# Designing a minibinder for ribose 5-phosphate isomerase B

How can a small helical protein grip a surface that mixes exposed strands, hydrophobic side chains and acidic groups? It must cover the greasy parts while repaying polar atoms for the water they lose. That is the problem posed by this site on ribose 5-phosphate isomerase B from Pseudomonadota.

Target sequence: MNWVLASDHAGVNLKKALLAYLEEHGHFAHDLGVENENESADYPDPADSAVEALLKGGADMGILVCGTGLGVSMRANRYKGIRATLLTDEFSAKAAKEHSNANVLCFGERITTEADALKYLQTFLENTFEGGRHQKRLDKLDAPLVTEE

Starting binder, 93 residues: SLVSEIIRYVEELEKAEVKNYVPILKEVYKLIEKIRKEGLAEKELGGVEFGANIVLFGALNRPNKPKRAKRNVKQLMKYAKQLEKAVEEALAQ

Predicted complex (target, then binder):
Amino acid sequence: MNWVLASDHAGVNLKKALLAYLEEHGHFAHDLGVENENESADYPDPADSAVEALLKGGADMGILVCGTGLGVSMRANRYKGIRATLLTDEFSAKAAKEHSNANVLCFGERITTEADALKYLQTFLENTFEGGRHQKRLDKLDAPLVTEE
Amino acid sequence: SLVSEIIRYVEELEKAEVKNYVPILKEVYKLIEKIRKEGLAEKELGGVEFGANIVLFGALNRPNKPKRAKRNVKQLMKYAKQLEKAVEEALAQ
Repeated sequence: MNWVLASDHAGVNLKKALLAYLEEHGHFAHDLGVENENESADYPDPADSAVEALLKGGADMGILVCGTGLGVSMRANRYKGIRATLLTDEFSAKAAKEHSNANVLCFGERITTEADALKYLQTFLENTFEGGRHQKRLDKLDAPLVTEE
Repeated sequence: SLVSEIIRYVEELEKAEVKNYVPILKEVYKLIEKIRKEGLAEKELGGVEFGANIVLFGALNRPNKPKRAKRNVKQLMKYAKQLEKAVEEALAQ
């Protein structure tokens, strides 16, 4: 699969570990920045960069890393067609694939160790979207919002 | 070879200013389509197309970020070389 990864300055090291894992497991991955811990970014910027690549740049999947992962997930989910989720445990990692068919995985460097983040990514990749009633719910999720025409 | 032509265009991207990326990328896309018709190394070709898309989007949306652009080109070159190796192996069979 084709992955893009983005982070603020707090998330650089975890992002690079996740990128290395993806490449070691036969995926293509692009690091959209920031480059290092000294390059500051406000969390909407890396989220927007990843979403642009998913919606227009031919990426299949995104990873967003910041201190908590909360802000990047909130920003990414404002875009139609994005299903961003924060992975915090094995159960949420499995459900993110099986039930939600997430296309953006968010991590908080202050919340999740590198070892756990890699394990959650592995769990996500080893599982399959279940379809059926979950697809019907995703179709409803993707329907126009009640406040838009 | 078609793949060695792609690599030469990516080398041109490494030297070029971001404002000049689009014409070079157009030639890369033409070569990708020619290789696609041959049906060889479809996975690695998909990686090159993905890399080219990222370089293109960067050039169109963030033309004043040359360090980011060069990082994207470096990753594209990595995938172009993987494609070259895969095609050489397929033809050696």

All structures and binding effects here are computed, and none has been measured. Each variant is made from, and compared with, the best design so far, called the parent. Mutations always refer to the binder.

## 1. What does G46L + F57A + R71E + Y79S do?

Binder G46 has no lasting contact, while F57 rests against target K56 and G57. R71 pairs with target E35 and hydrogen-bonds to the D31 and L32 backbone. Y79 covers target F28 and H30 and hydrogen-bonds to E23 and the A29 backbone.

The calculation disfavors this variant and cannot place it reliably. Losing aromatic surface and putting an acid near target E35 could both hurt, but their effects cannot be separated.

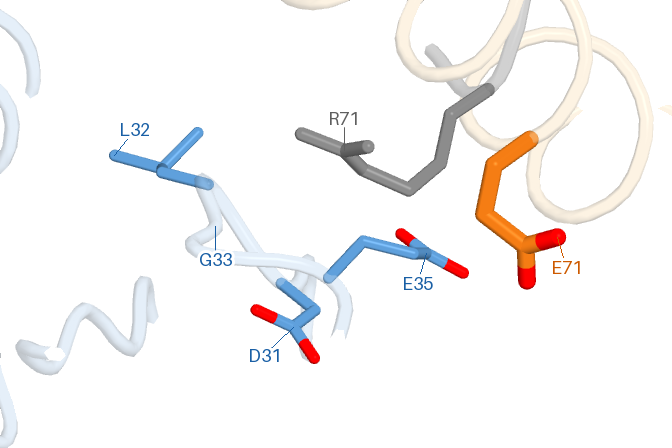
R71E is shown near target D31, L32 and E35, with the old side chain gray, the new one orange and target residues blue. In every panel, a dashed line is a polar contact in that particular model; the discussion ignores those that don't recur across predictions.

## 2. How does F50Q affect binding?

Binder F50, on helix 3, nestles among target N2, W3, V4, F28, H30, G58 and A59.

Computed binding drops sharply, and no dependable complex emerges. A polar, flexible glutamine probably cannot replace the broad hydrophobic face of the ring.

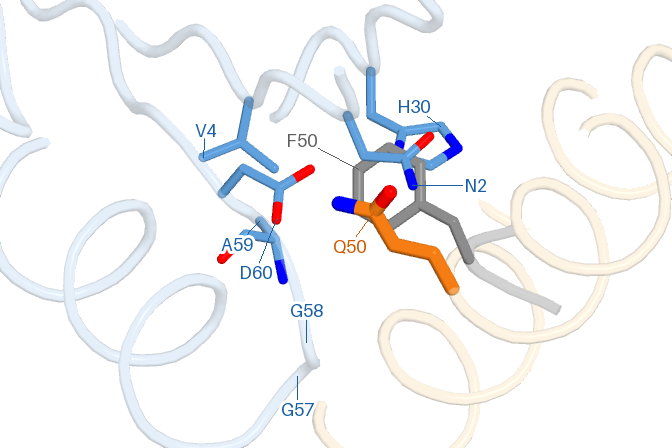
F50Q is shown with target N2, V4, H30 and A59.

## 3. What follows from Q75K?

On helix 4, binder Q75 lies against target H30 and hydrogen-bonds to the D31 backbone.

The variant ranks higher and becomes the parent. Lysine keeps the H30 contact and trades the hydrogen bond for a salt bridge with target E23. Its reach and positive charge seem to suit this acidic edge.

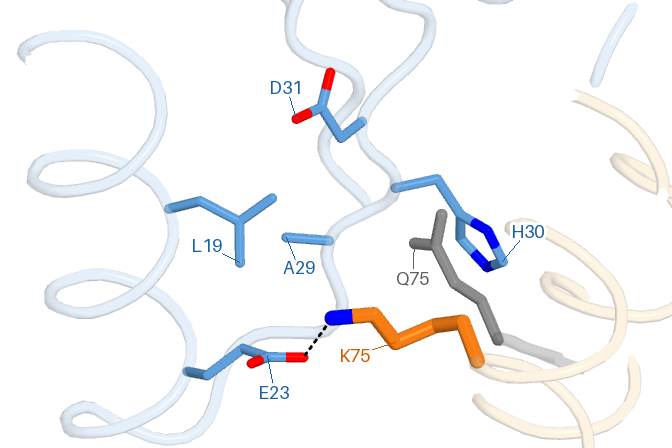
Q75K is shown with target E23, H30 and D31.

## 4. What happens with G51H?

Binder G51, on helix 3, only grazes target H30.

By the model, this variant is much less likely to bind, and its position on the target is uncertain. Glycine may let the helix approach closely, leaving no room for a ring.

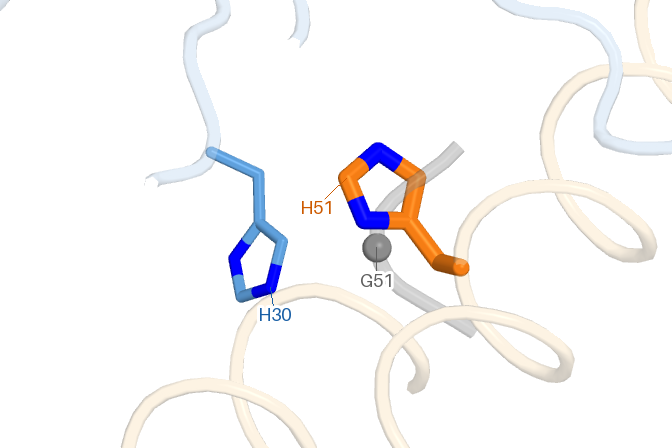
G51H is shown beside target H30.

## 5. How does R68Q compare?

Binder R68, on helix 4, leans on target L32.

The variant is predicted to bind much more tightly and takes over as parent. Glutamine keeps that contact and hydrogen-bonds to the target D31 backbone, which binder R71 releases. Binder R62 also gains a hydrogen bond to target S49. The shorter, neutral amide may fit this spot better and let its neighbors settle.

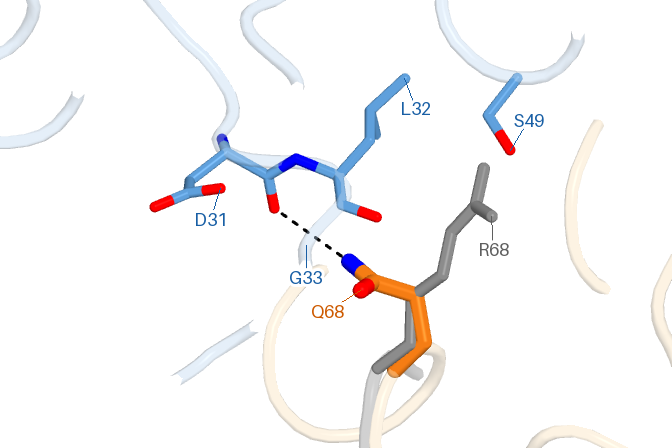
R68Q is shown with target D31, L32, G33 and S49.

## 6. What comes of N53V + F57L + R71E + Y79I?

Binder N53 brushes target G57, and F57 touches target E52, A53, K56 and G57. R71 pairs with target E35, while Y79 engages target E23, F28 and A29.

This combination ranks far lower, with no trustworthy placement. As in variant 1, charge reversal at 71 and the loss of two rings are plausible causes, though none is isolated.

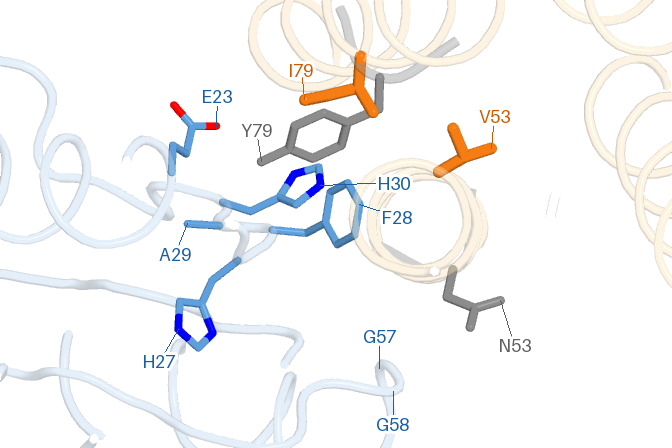
Y79I and N53V are laid onto the parent's pose, near target E23, F28, A29 and G57.

## 7. What is the effect of Q68N?

Binder Q68 touches target L32 and hydrogen-bonds to the D31 backbone.

Computed binding goes down steeply. Asparagine only skims target L32 and G33 and loses the hydrogen bond. New bonds from binder R71 to target D31 and binder N72 to target H30 do not compensate. The amide apparently needs glutamine's extra carbon to reach.

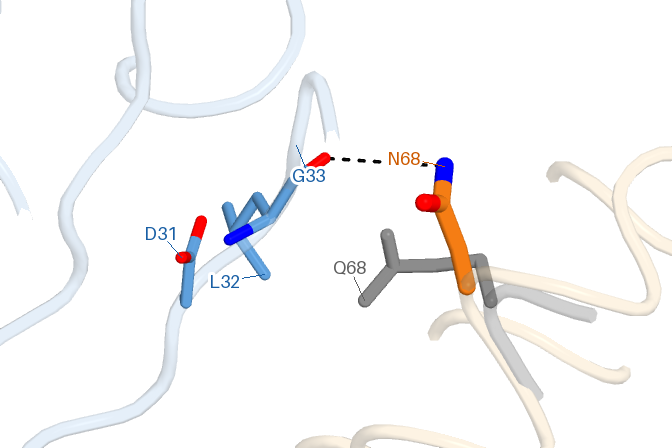
Q68N is shown with target D31, L32 and G33.

## 8. How does F50L + Q68Y + R71Y + N72H fare?

Binder F50 fills the patch around target W3 and F28, Q68 bonds to target D31, and R71 pairs with target E35. N72 lightly touches target H30, D31 and L32.

The calculation strongly disfavors the variant. L50 loses target W3 and F28, Y68 hardly reaches target L32, and Y71 meets target D31 and E35 without a salt bridge. H72 rests on target L32. Several anchors weaken together, so the blame cannot be assigned.

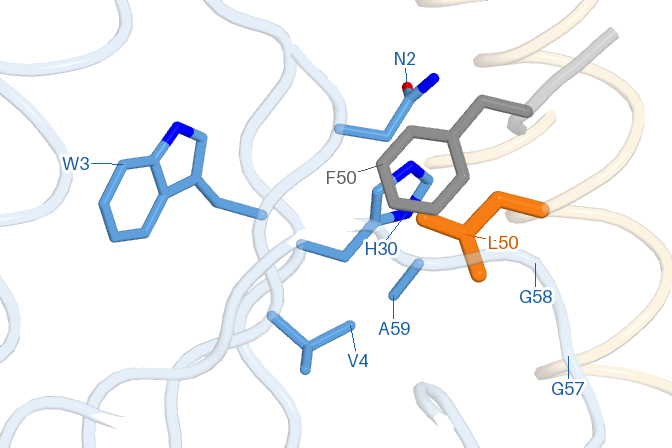
F50L is shown with target N2, W3, V4, H30 and A59.

## 9. What does K43L + G58F + N61Y + K65E change?

Binder K43 touches target F28 and hydrogen-bonds to the G26 backbone. Binder G58, N61 and K65 make no persistent contacts.

The model finds this variant more likely to bind, and all four mutations carry forward. L43 keeps only target F28, F58 reaches target L32, and Y61 lies against target K56, while E65 stays free. Binder R71 adds a salt bridge to target E39, and N72 bonds to target H30. Broader hydrophobic coverage from helix 3 may explain the gain, but the credit belongs to the group.

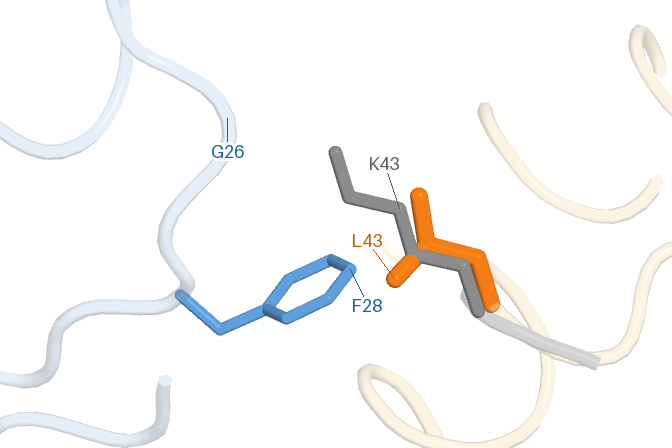
K43L is shown with target G26 and F28.

## 10. Where does I54L + Q68E + N72S rank?

Binder I54 contacts target H30, and Q68 contacts target L32. N72 hydrogen-bonds to target H30 and the D31 backbone.

It ranks well below the parent. L54 still meets target H30, but E68 disengages, S72 loses the hydrogen bonds, and binder R71 parts from target E35. Serine may be too short, and glutamate may be repelled by the acidic surroundings.

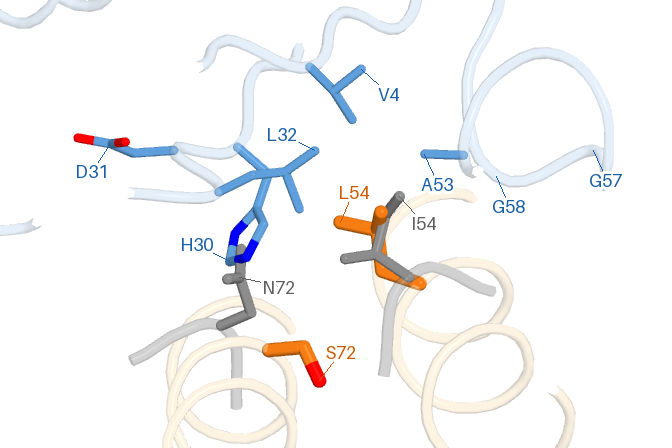
I54L and N72S are shown with target V4, H30, D31 and L32.

## 11. What results from S4D + V18I + P66V?

Binder S4 in helix 1, V18 in a loop and P66 in helix 4 all lack regular contact with the target.

Computed binding is essentially unchanged, and the parent stays. The replacements also remain off the interface, which fits the neutral result.

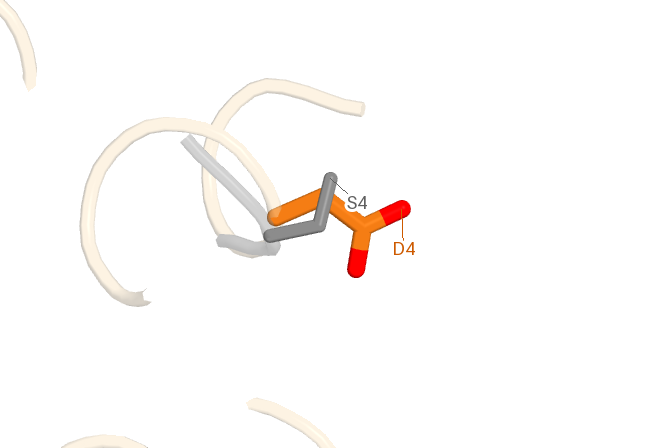
S4D is shown, with no target residue close enough to draw.

## 12. And what of S4D + V18I + L76F?

Binder S4 and V18 are off the interface, while L76, on helix 4, just brushes target H30.

The calculation favors this variant, making it the parent. F76 touches target H30 just as lightly, and D4 and I18 stay unengaged, so contacts do not explain the gain. Comparison with variant 11 points tentatively to L76F, perhaps through packing within the binder.

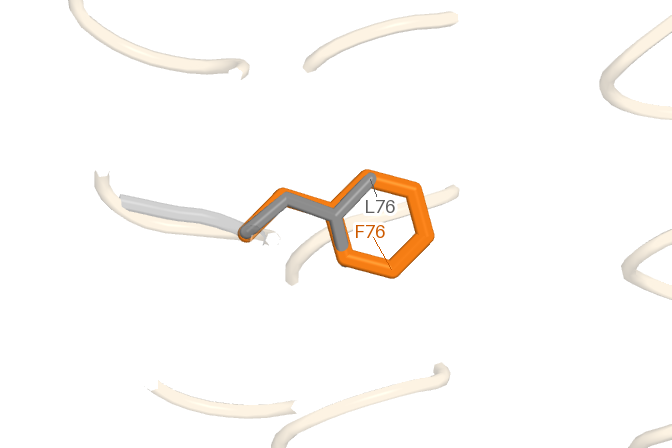
L76F is shown, with no target residue near enough to appear.

## 13. How does the model treat N72Y + F76P + Y79M?

Binder N72 bonds to target H30 and D31, F76 grazes target H30, and Y79 engages target E23, F28 and A29.

The variant is predicted to bind far more weakly, and no convincing arrangement is found. Proline could disrupt helix 4, while the other mutations remove side chains that were making hydrogen bonds.

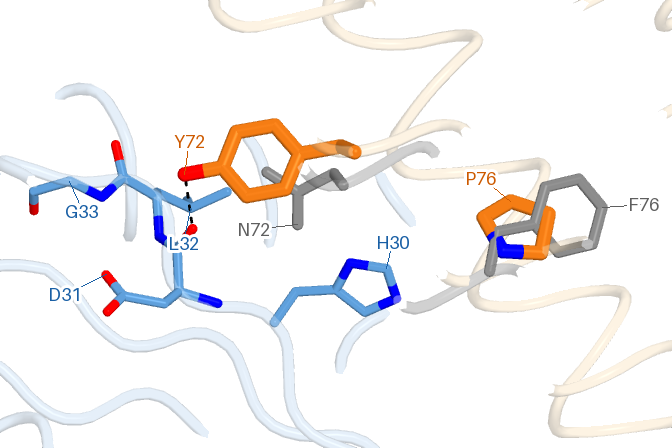
N72Y and F76P are shown with target H30, D31, L32 and G33.

## 14. What does K78N do?

Binder K78, on helix 4, forms a salt bridge with target E23.

The ranking hardly moves, and the parent is kept. Asparagine loses the contact, but binder K75 makes additional contact with target E23, which may leave the lysine at 78 redundant.

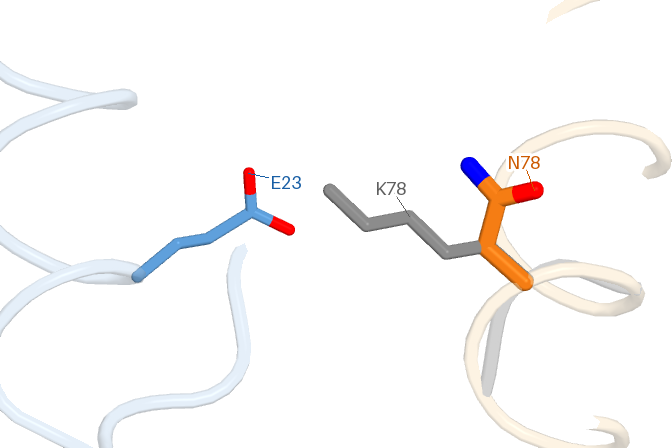
K78N is shown beside target E23.

## 15. What happens with L43R + N72S + Y79K?

Binder L43 and Y79 both touch target F28. Y79 also hydrogen-bonds to target E23 and A29, and N72 to target H30 and D31.

By the model, binding becomes much less likely. R43 gains a bond to the target G26 backbone, but S72 scarcely reaches target H30, and K79 keeps only target F28. Binder Q68 also lets go. The collective loss of helix 4 hydrogen bonds probably outweighs the gain.

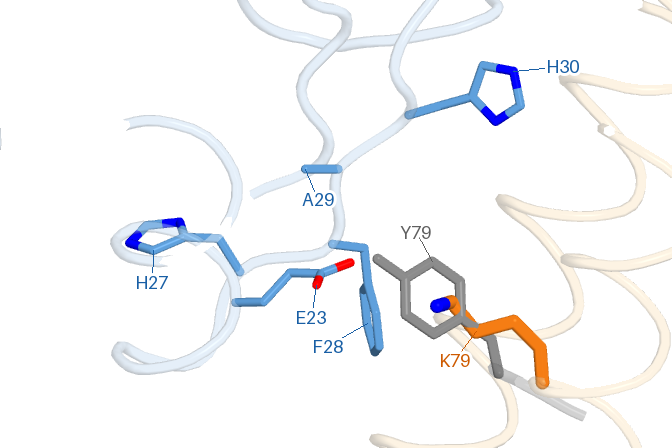
Y79K is shown with target E23, F28, A29 and H30.

## What does this target want from a binder?

The best design is variant 12, carrying S4D + V18I + K43L + G58F + N61Y + K65E + R68Q + Q75K + L76F. It ranks far above the start, with a confidently predicted interface.

Final binder: SLVDEIIRYVEELEKAEIKNYVPILKEVYKLIEKIRKEGLAELELGGVEFGANIVLFFALYRPNEPKQAKRNVKKFMKYAKQLEKAVEEALAQ

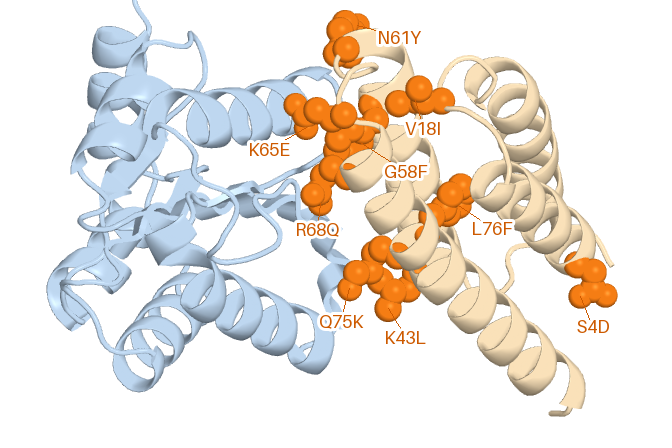
The final complex shows the target in pale blue, the binder in pale orange and side chains changed from the start as orange spheres.

On binder helix 3, the predictions favor phenylalanine at 50, in the patch around target W3, V4 and F28, with tiny glycine beside it at 51. L43, I54, F57, F58 and Y61 extend the nonpolar coverage, though none is tested alone. In the following loop, R62 pairs with target E52.

On helix 4, they favor polar side chains of the right reach and charge: glutamine at 68 for the target D31 backbone, and lysine at 75 for target E23. Binder R71, N72 and Y79 also appear worth keeping, for target E35 and E39, H30 and D31, and E23 and A29 respectively, although that evidence comes from combined mutations. K78 seems dispensable.

The predictions argue most clearly against a polar residue like glutamine at 50, bulk at 51 and a shortened amide at 68. More tentatively, they discourage acids at 68 or 71, proline at 76, and replacing N72 or Y79.